# Designing a minibinder for a bacterial PTS fructose-subfamily IIA component

The target is the IIA component of a bacterial PTS system, fructose subfamily.

Target sequence: MTVNLMDLMPMSLVKLDLKGCTREEVIEEMAEMICCEGFLGDRDAYVRDVMAREALGTTGVGMGIAIPHGKSSGVKKPCVAFGRKASGIEWGSLDGEPARLVFMIAVPAEGALDQHLKILQSLSRRLMDDPLREGLMRATSPSDAIALLCRED

Starting binder: SKKDEIRRKIRTAGKNIEIVSKKVSPEILKELLKDLKEAKEYVKEAENDKLTEEELKEIQELFIIVYLLQ

Co-folded model of the target and the binder:
């Protein structure tokens, strides 16, 4: 049981030089990128739903990783965006460290329950790998980053 | 100790499964409860903090997934 990230993360949803300085700015920056690529029917609804989820508890899971996400009626089709901020973003992470690798998940509110879990499972499994996280910090292009994420083993 | 930290993560995952039980499908809930049961067995069978790297990874994955599903 696997999710094909290449189907969910086109190169245009990878930004290796995030400009936002705060968690909220980064969420809005990445939501704009997702919207520009045609995945959102209502950007503001999606951002509100992501912020509402964030308010329940940080999505900064540690190891420099944040996974802002939300099921939203504002999402037309599922996707995953990847953003990097090498200097770090304060995310209130569970381990007290700044987030540097941000994976933002967008799934429609209806009919996406299993896909949301499968995306989280795939990302969590891959991101437990220290060499992968180190490689993503060093990636020089969106295609390089996607290749690292999609490689099994 | 590492074993105490792992037990805390498993306990927290169990509480978080209860929180998300109303937000996920019955199929997903059954899968999470199976994974929780397996995680508890890894710790029960381990002696003197001798969990395998794969067992530790699976426990951490479960913890993160359930936490994020909130």

Every structure and binding outcome here is computed rather than measured.

## Helix 3 and its surroundings

Q: Would a variant with K57I and L68F lose its grip on the target?

A: Yes, its predicted grip loosens sharply, leaving no reliable binding pose. The binder's Lys57 originally rests against target Met128, while its Leu68 nestles among target Thr59, Val61, Ile67, His69 and Leu120. A rigid ring may not fit there, though either swap could be responsible.

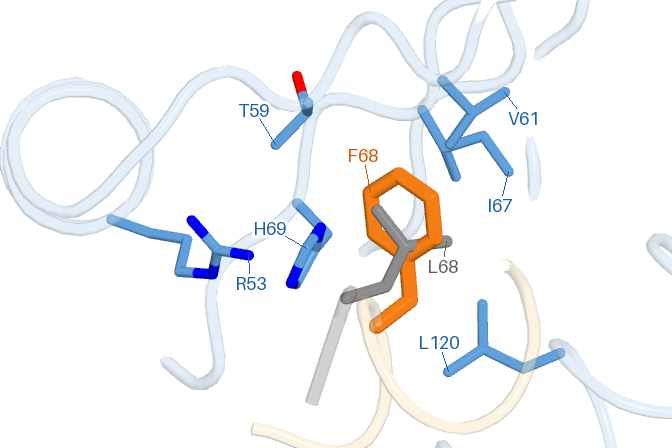
L68F near target Thr59, Val61, His69 and Leu120, with the old side chain gray, the new one orange and target residues blue. Only one of the repeated predictions is pictured each time, with dashes for its possible hydrogen bonds; a bond that most other predictions lack is treated as absent in the text.

Q: After Q60S and I64L, does the binder attach better?

A: No, it is predicted to attach about as before, so the starting design remains the running best. The short Ser60 only grazes target Met128, and Leu64 loses that contact but keeps target Val61. Close contact with Met128 seems dispensable here.

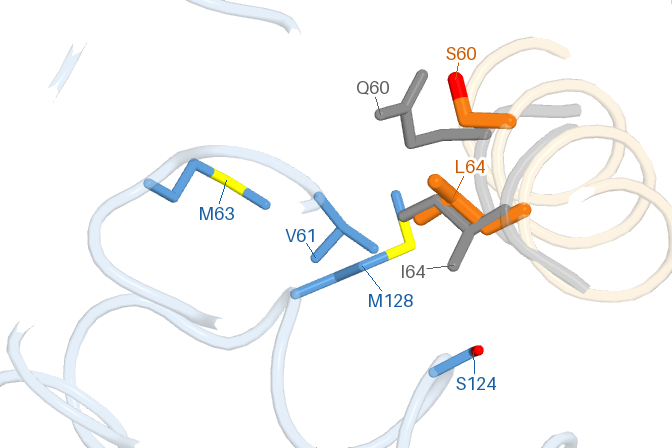
I64L and Q60S near target Val61 and Met128.

Q: How do N16H and D35F affect recognition of the target?

A: Predicted recognition is essentially the same, and neither swap is kept. Binder positions 16, in helix 1, and 35, in helix 2, make no lasting target contact before or after.

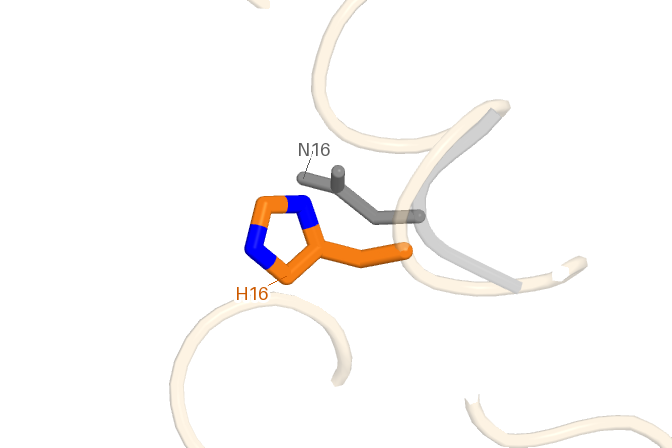
N16H, with no target residue near enough to draw.

Q: Do E31I and L68F give better affinity than the running best?

A: No, predicted affinity is far poorer, with no dependable pose. The binder's Glu31 originally just brushes target Leu117 and Gln121. Two large setbacks now share L68F, suggesting that phenylalanine crowds the leucine's pocket.

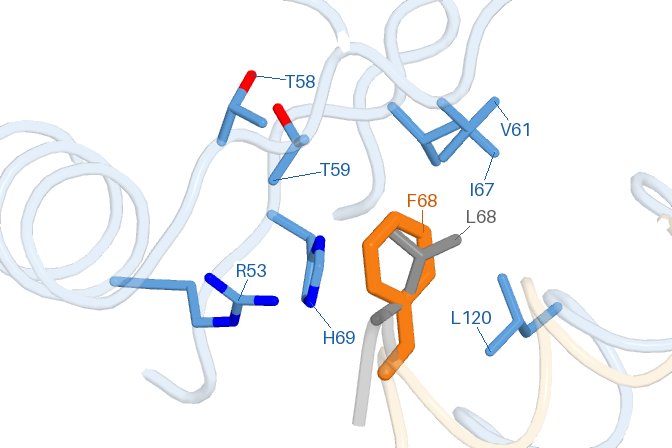
L68F near target Thr59, Val61, Ile67, His69 and Leu120.

Q: Would F63V with Y67P cost the binder its grip?

A: Yes, the modelled grip is far looser and the pose uncertain. The binder's Phe63 and Tyr67 both lean on target Leu94, and Tyr67 hydrogen-bonds to target Arg53 and Thr58. The swaps remove both rings, and proline, lacking a backbone NH, may also distort helix 3.

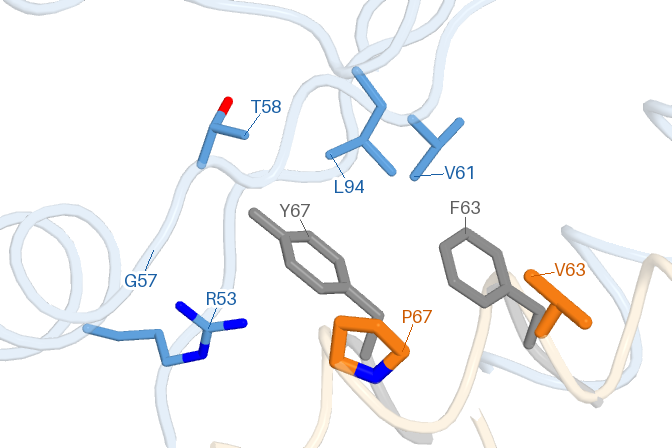
Y67P and F63V near target Arg53, Thr58 and Leu94.

Q: Does the binder attach better with K23R and L68Q?

A: No, it is predicted to attach much less well, without a convincing pose. The binder's Lys23 has only glancing contacts, so suspicion falls on Gln68, which would put a polar amide in a largely greasy pocket.

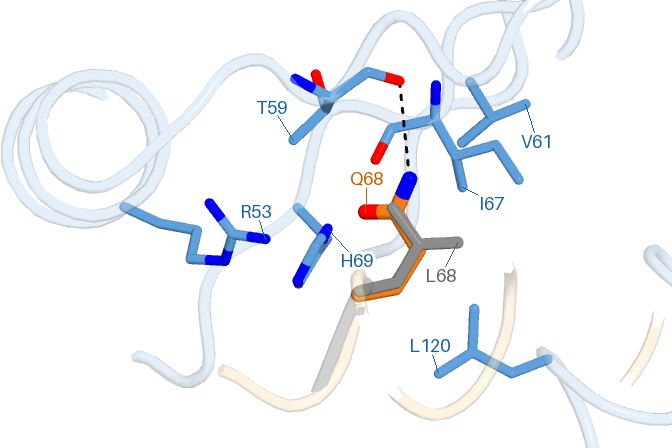
L68Q near target Val61, Ile67, His69 and Leu120.

Q: What do E61Q and Y67F do to recognition?

A: Predicted recognition suffers, and the starting design stays. The binder's Gln61 still touches target Arg125 but lacks glutamate's complementary charge. Phe67 keeps its ring against target Thr58 and Leu94 but has no hydroxyl to bond with Thr58's backbone. That lost bond is a plausible cause.

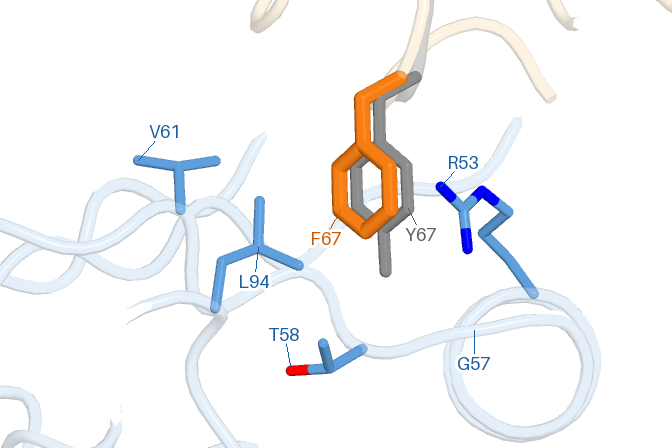
Y67F near target Arg53, Thr58 and Leu94.

## The rim and the helix 3 face

Q: Do K34P and Q70L improve on the running best's affinity?

A: Yes, predicted affinity is better, and both swaps carry forward. The swapped residues' own contacts don't explain it: binder position 34 has no lasting contact, and Leu70, like the glutamine, only skims target Arg53 and Leu56.

The binder may instead sit differently. In its helix 1, Asn16 now meets target Leu94, Val20 meets target Leu56, and Lys23 hydrogen-bonds to Leu56's backbone. Some contacts fade, including the one between binder Phe63 and target Leu94.

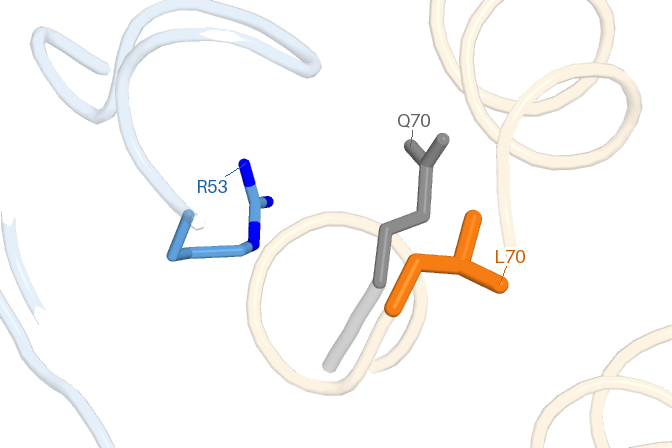
Q70L near target Arg53.

Q: Would adding K9R and E61M loosen the grip?

A: No, the predicted grip tightens greatly, making this variant the running best. The binder's Arg9 lies against target Met63, which lysine hardly reaches, despite a nearby like charge on target Arg133. Its Met61 touches target Ser124 and Arg125 as glutamate does, but a flexible nonpolar chain may suit Arg125's hydrocarbon stem better. Binder Ile65 and Leu69 also gain contacts with target Leu120 and His116, respectively. Neither swap can take sole credit.

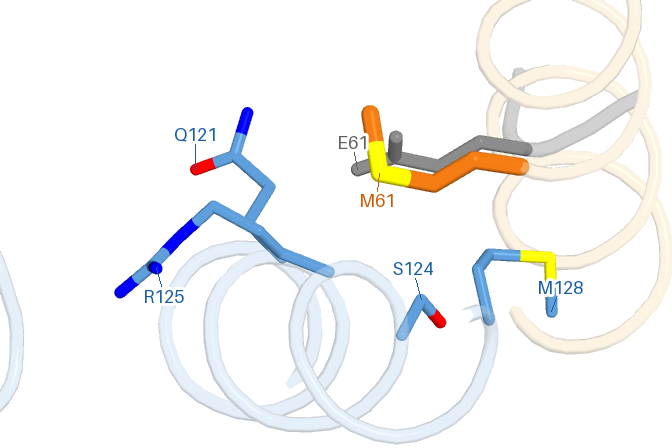
E61M near target Ser124 and Arg125.

Q: After K57P and I64L, does the binder attach better?

A: No, predicted attachment is far weaker, with no trustworthy pose. In the running best, Lys57 grazes target Met128, and Ile64 contacts target Val61 and Met128. Since I64L is tolerated alongside Q60S in the starting design, proline disrupting helix 3 is the likelier explanation.

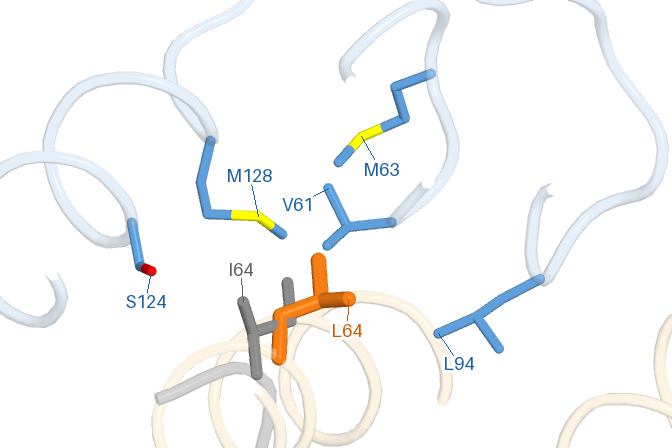
I64L near target Val61 and Met128.

Q: How does recognition respond to M61Y and I64W?

A: It suffers in the prediction, so both are dropped. The binder's Tyr61 adds a hydrogen bond to the backbone of target Gln121, and Trp64 reaches beyond isoleucine's partners to target Met63, Ile65 and Ser124. However, the binder's own Ile65 loses target Ser124. The large rings may add contacts at the expense of overall fit.

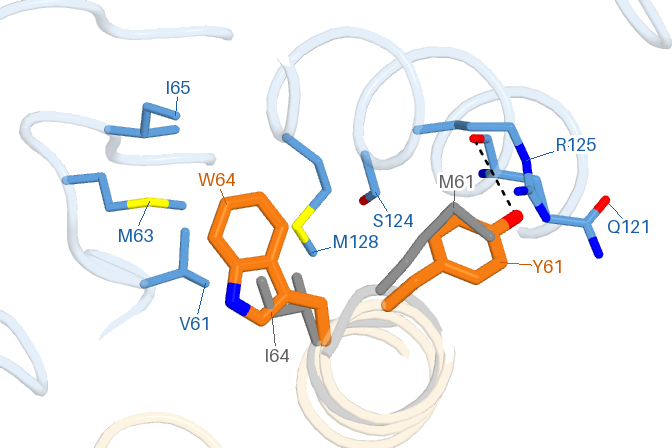
I64W and M61Y near target Val61, Met63, Gln121, Ser124 and Arg125.

## The chain ends and the flanking helices

Q: Do K2A and L70K give better affinity than the running best?

A: No, predicted affinity is much poorer, and no clear pose emerges. Ala2 cannot form the salt bridge that binder Lys2 makes with target Asp130. Lys70 replaces a lightly touching leucine with a positive charge near target Arg53. Either could hurt.

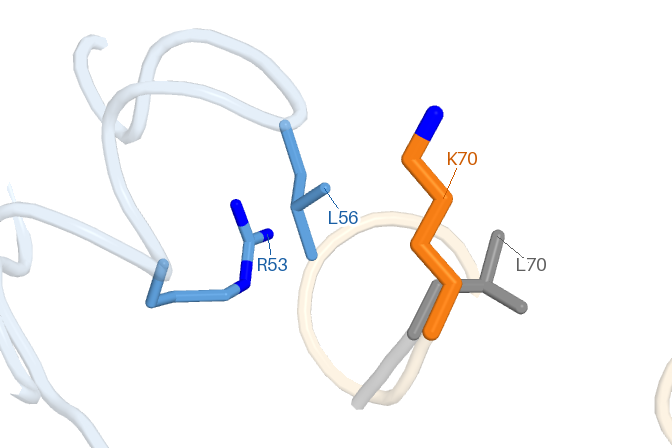
L70K near target Arg53 and Leu56.

Q: Would R9H and K23A weaken the binder's grip?

A: Yes, the predicted grip loosens greatly. The binder's His9 hydrogen-bonds to the backbone of target Val61 but gives up arginine's contact with target Met63. Ala23 loses lysine's hydrogen bond to target Leu56, and binder Lys2's salt bridge also disappears. Helix 1 may need the reach of those longer side chains.

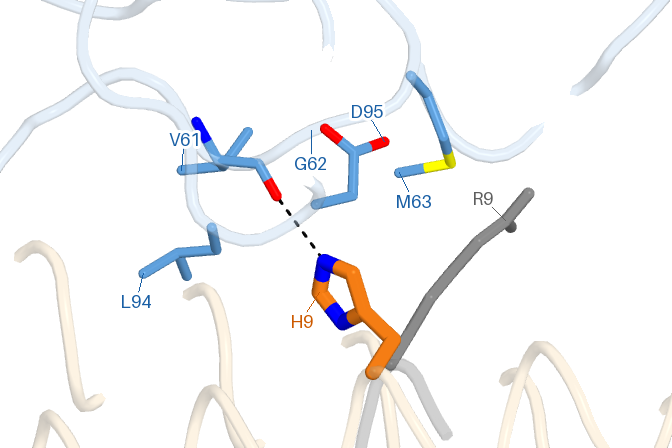
R9H near target Val61 and Met63.

Q: Does the binder attach better after L69Y and L70M?

A: No, it is predicted to attach less well, and the running best stands. The binder's Leu69 touches target Leu113, His116, Leu117 and Leu120, whereas Tyr69 keeps only Leu117 and Leu120. Met70 stays peripheral, so the ring's poorer fit is the likelier cause.

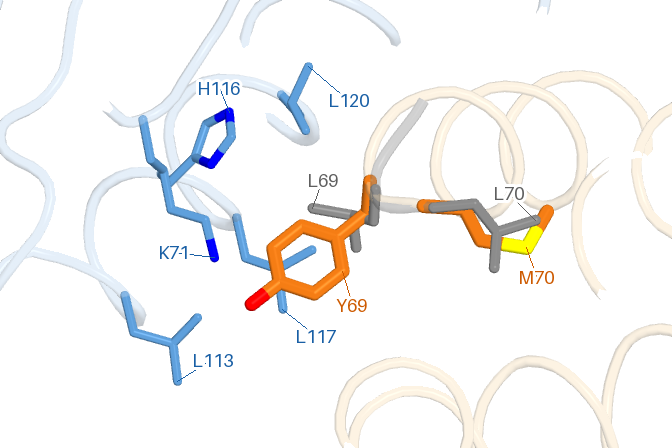
L69Y and L70M near target Leu113, His116, Leu117 and Leu120.

Q: What effect do D35F and Q60L have on recognition?

A: Predicted recognition improves, and both swaps join the running best. The binder's Phe35 reaches target Leu117, which aspartate does not, and Leu60 gives target Met128 a greasier partner than glutamine. Elsewhere, binder Leu32 meets target Leu113, while binder Arg9 leaves target Arg133 and forms a salt bridge with target Asp95.

In the earlier N16H variant, Phe35 makes no lasting contact, so its role seems to depend on the rest of the design.

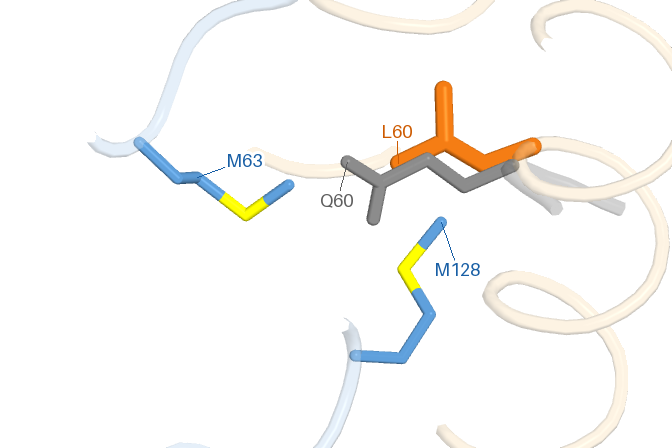
Q60L near target Met63 and Met128.

Q: Do R9I and V20I give better affinity than the running best?

A: No, predicted affinity is far poorer, and neither is kept. The binder's Ile9 touches target Leu94 and Asp95 but cannot form arginine's salt bridge. Ile20 still meets target Leu56, yet binder Lys23 loses its hydrogen bond there and binder Asn16 loses target Leu94. Lost charge pairing or added bulk may unseat helix 1.

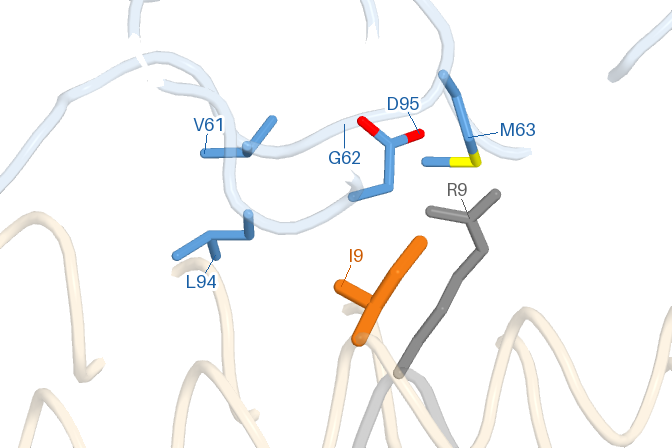
R9I near target Leu94 and Asp95.

## What this target wants

The best design carries K9R, K34P, D35F, Q60L, E61M and Q70L. It is predicted to bind far better than the start, with a confidently modelled interface.

Final binder: SKKDEIRRRIRTAGKNIEIVSKKVSPEILKELLPFLKEAKEYVKEAENDKLTEEELKEILMLFIIVYLLL

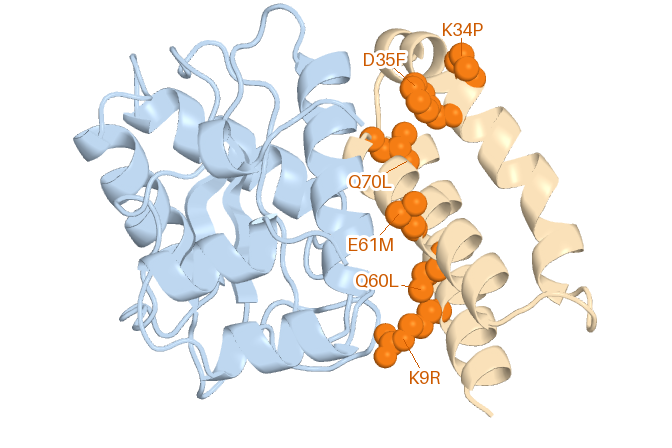
The final complex, with the target pale blue, the binder pale orange and side chains that differ from the start as orange spheres.

The predictions favor an unbroken helix 3 with a mostly nonpolar face. Binder Leu68 fills the pocket around target Val61, Ile67 and Leu120, and binder Leu69 covers the target helix from Leu113 to Leu120. Binder Tyr67 offers both a ring and a hydroxyl to the target loop around Thr58. Medium-sized hydrophobic side chains suit binder positions 60, 61, 64 and 65.

On the flanks, the models favor long basic residues on helix 1: binder Arg9 for target Asp95, and binder Lys23 for the backbone of target Leu56. On helix 2, binder Leu32 and Phe35 supply nonpolar partners for target Leu113 and Leu117.

Because the swaps come in pairs, individual effects remain inferences. Still, the predictions argue against proline in helix 3, phenylalanine or glutamine at binder position 68, large rings at 61, 64 and 69, shorter replacements for Arg9 and Lys23, and losing Lys2 while adding a positive charge at 70.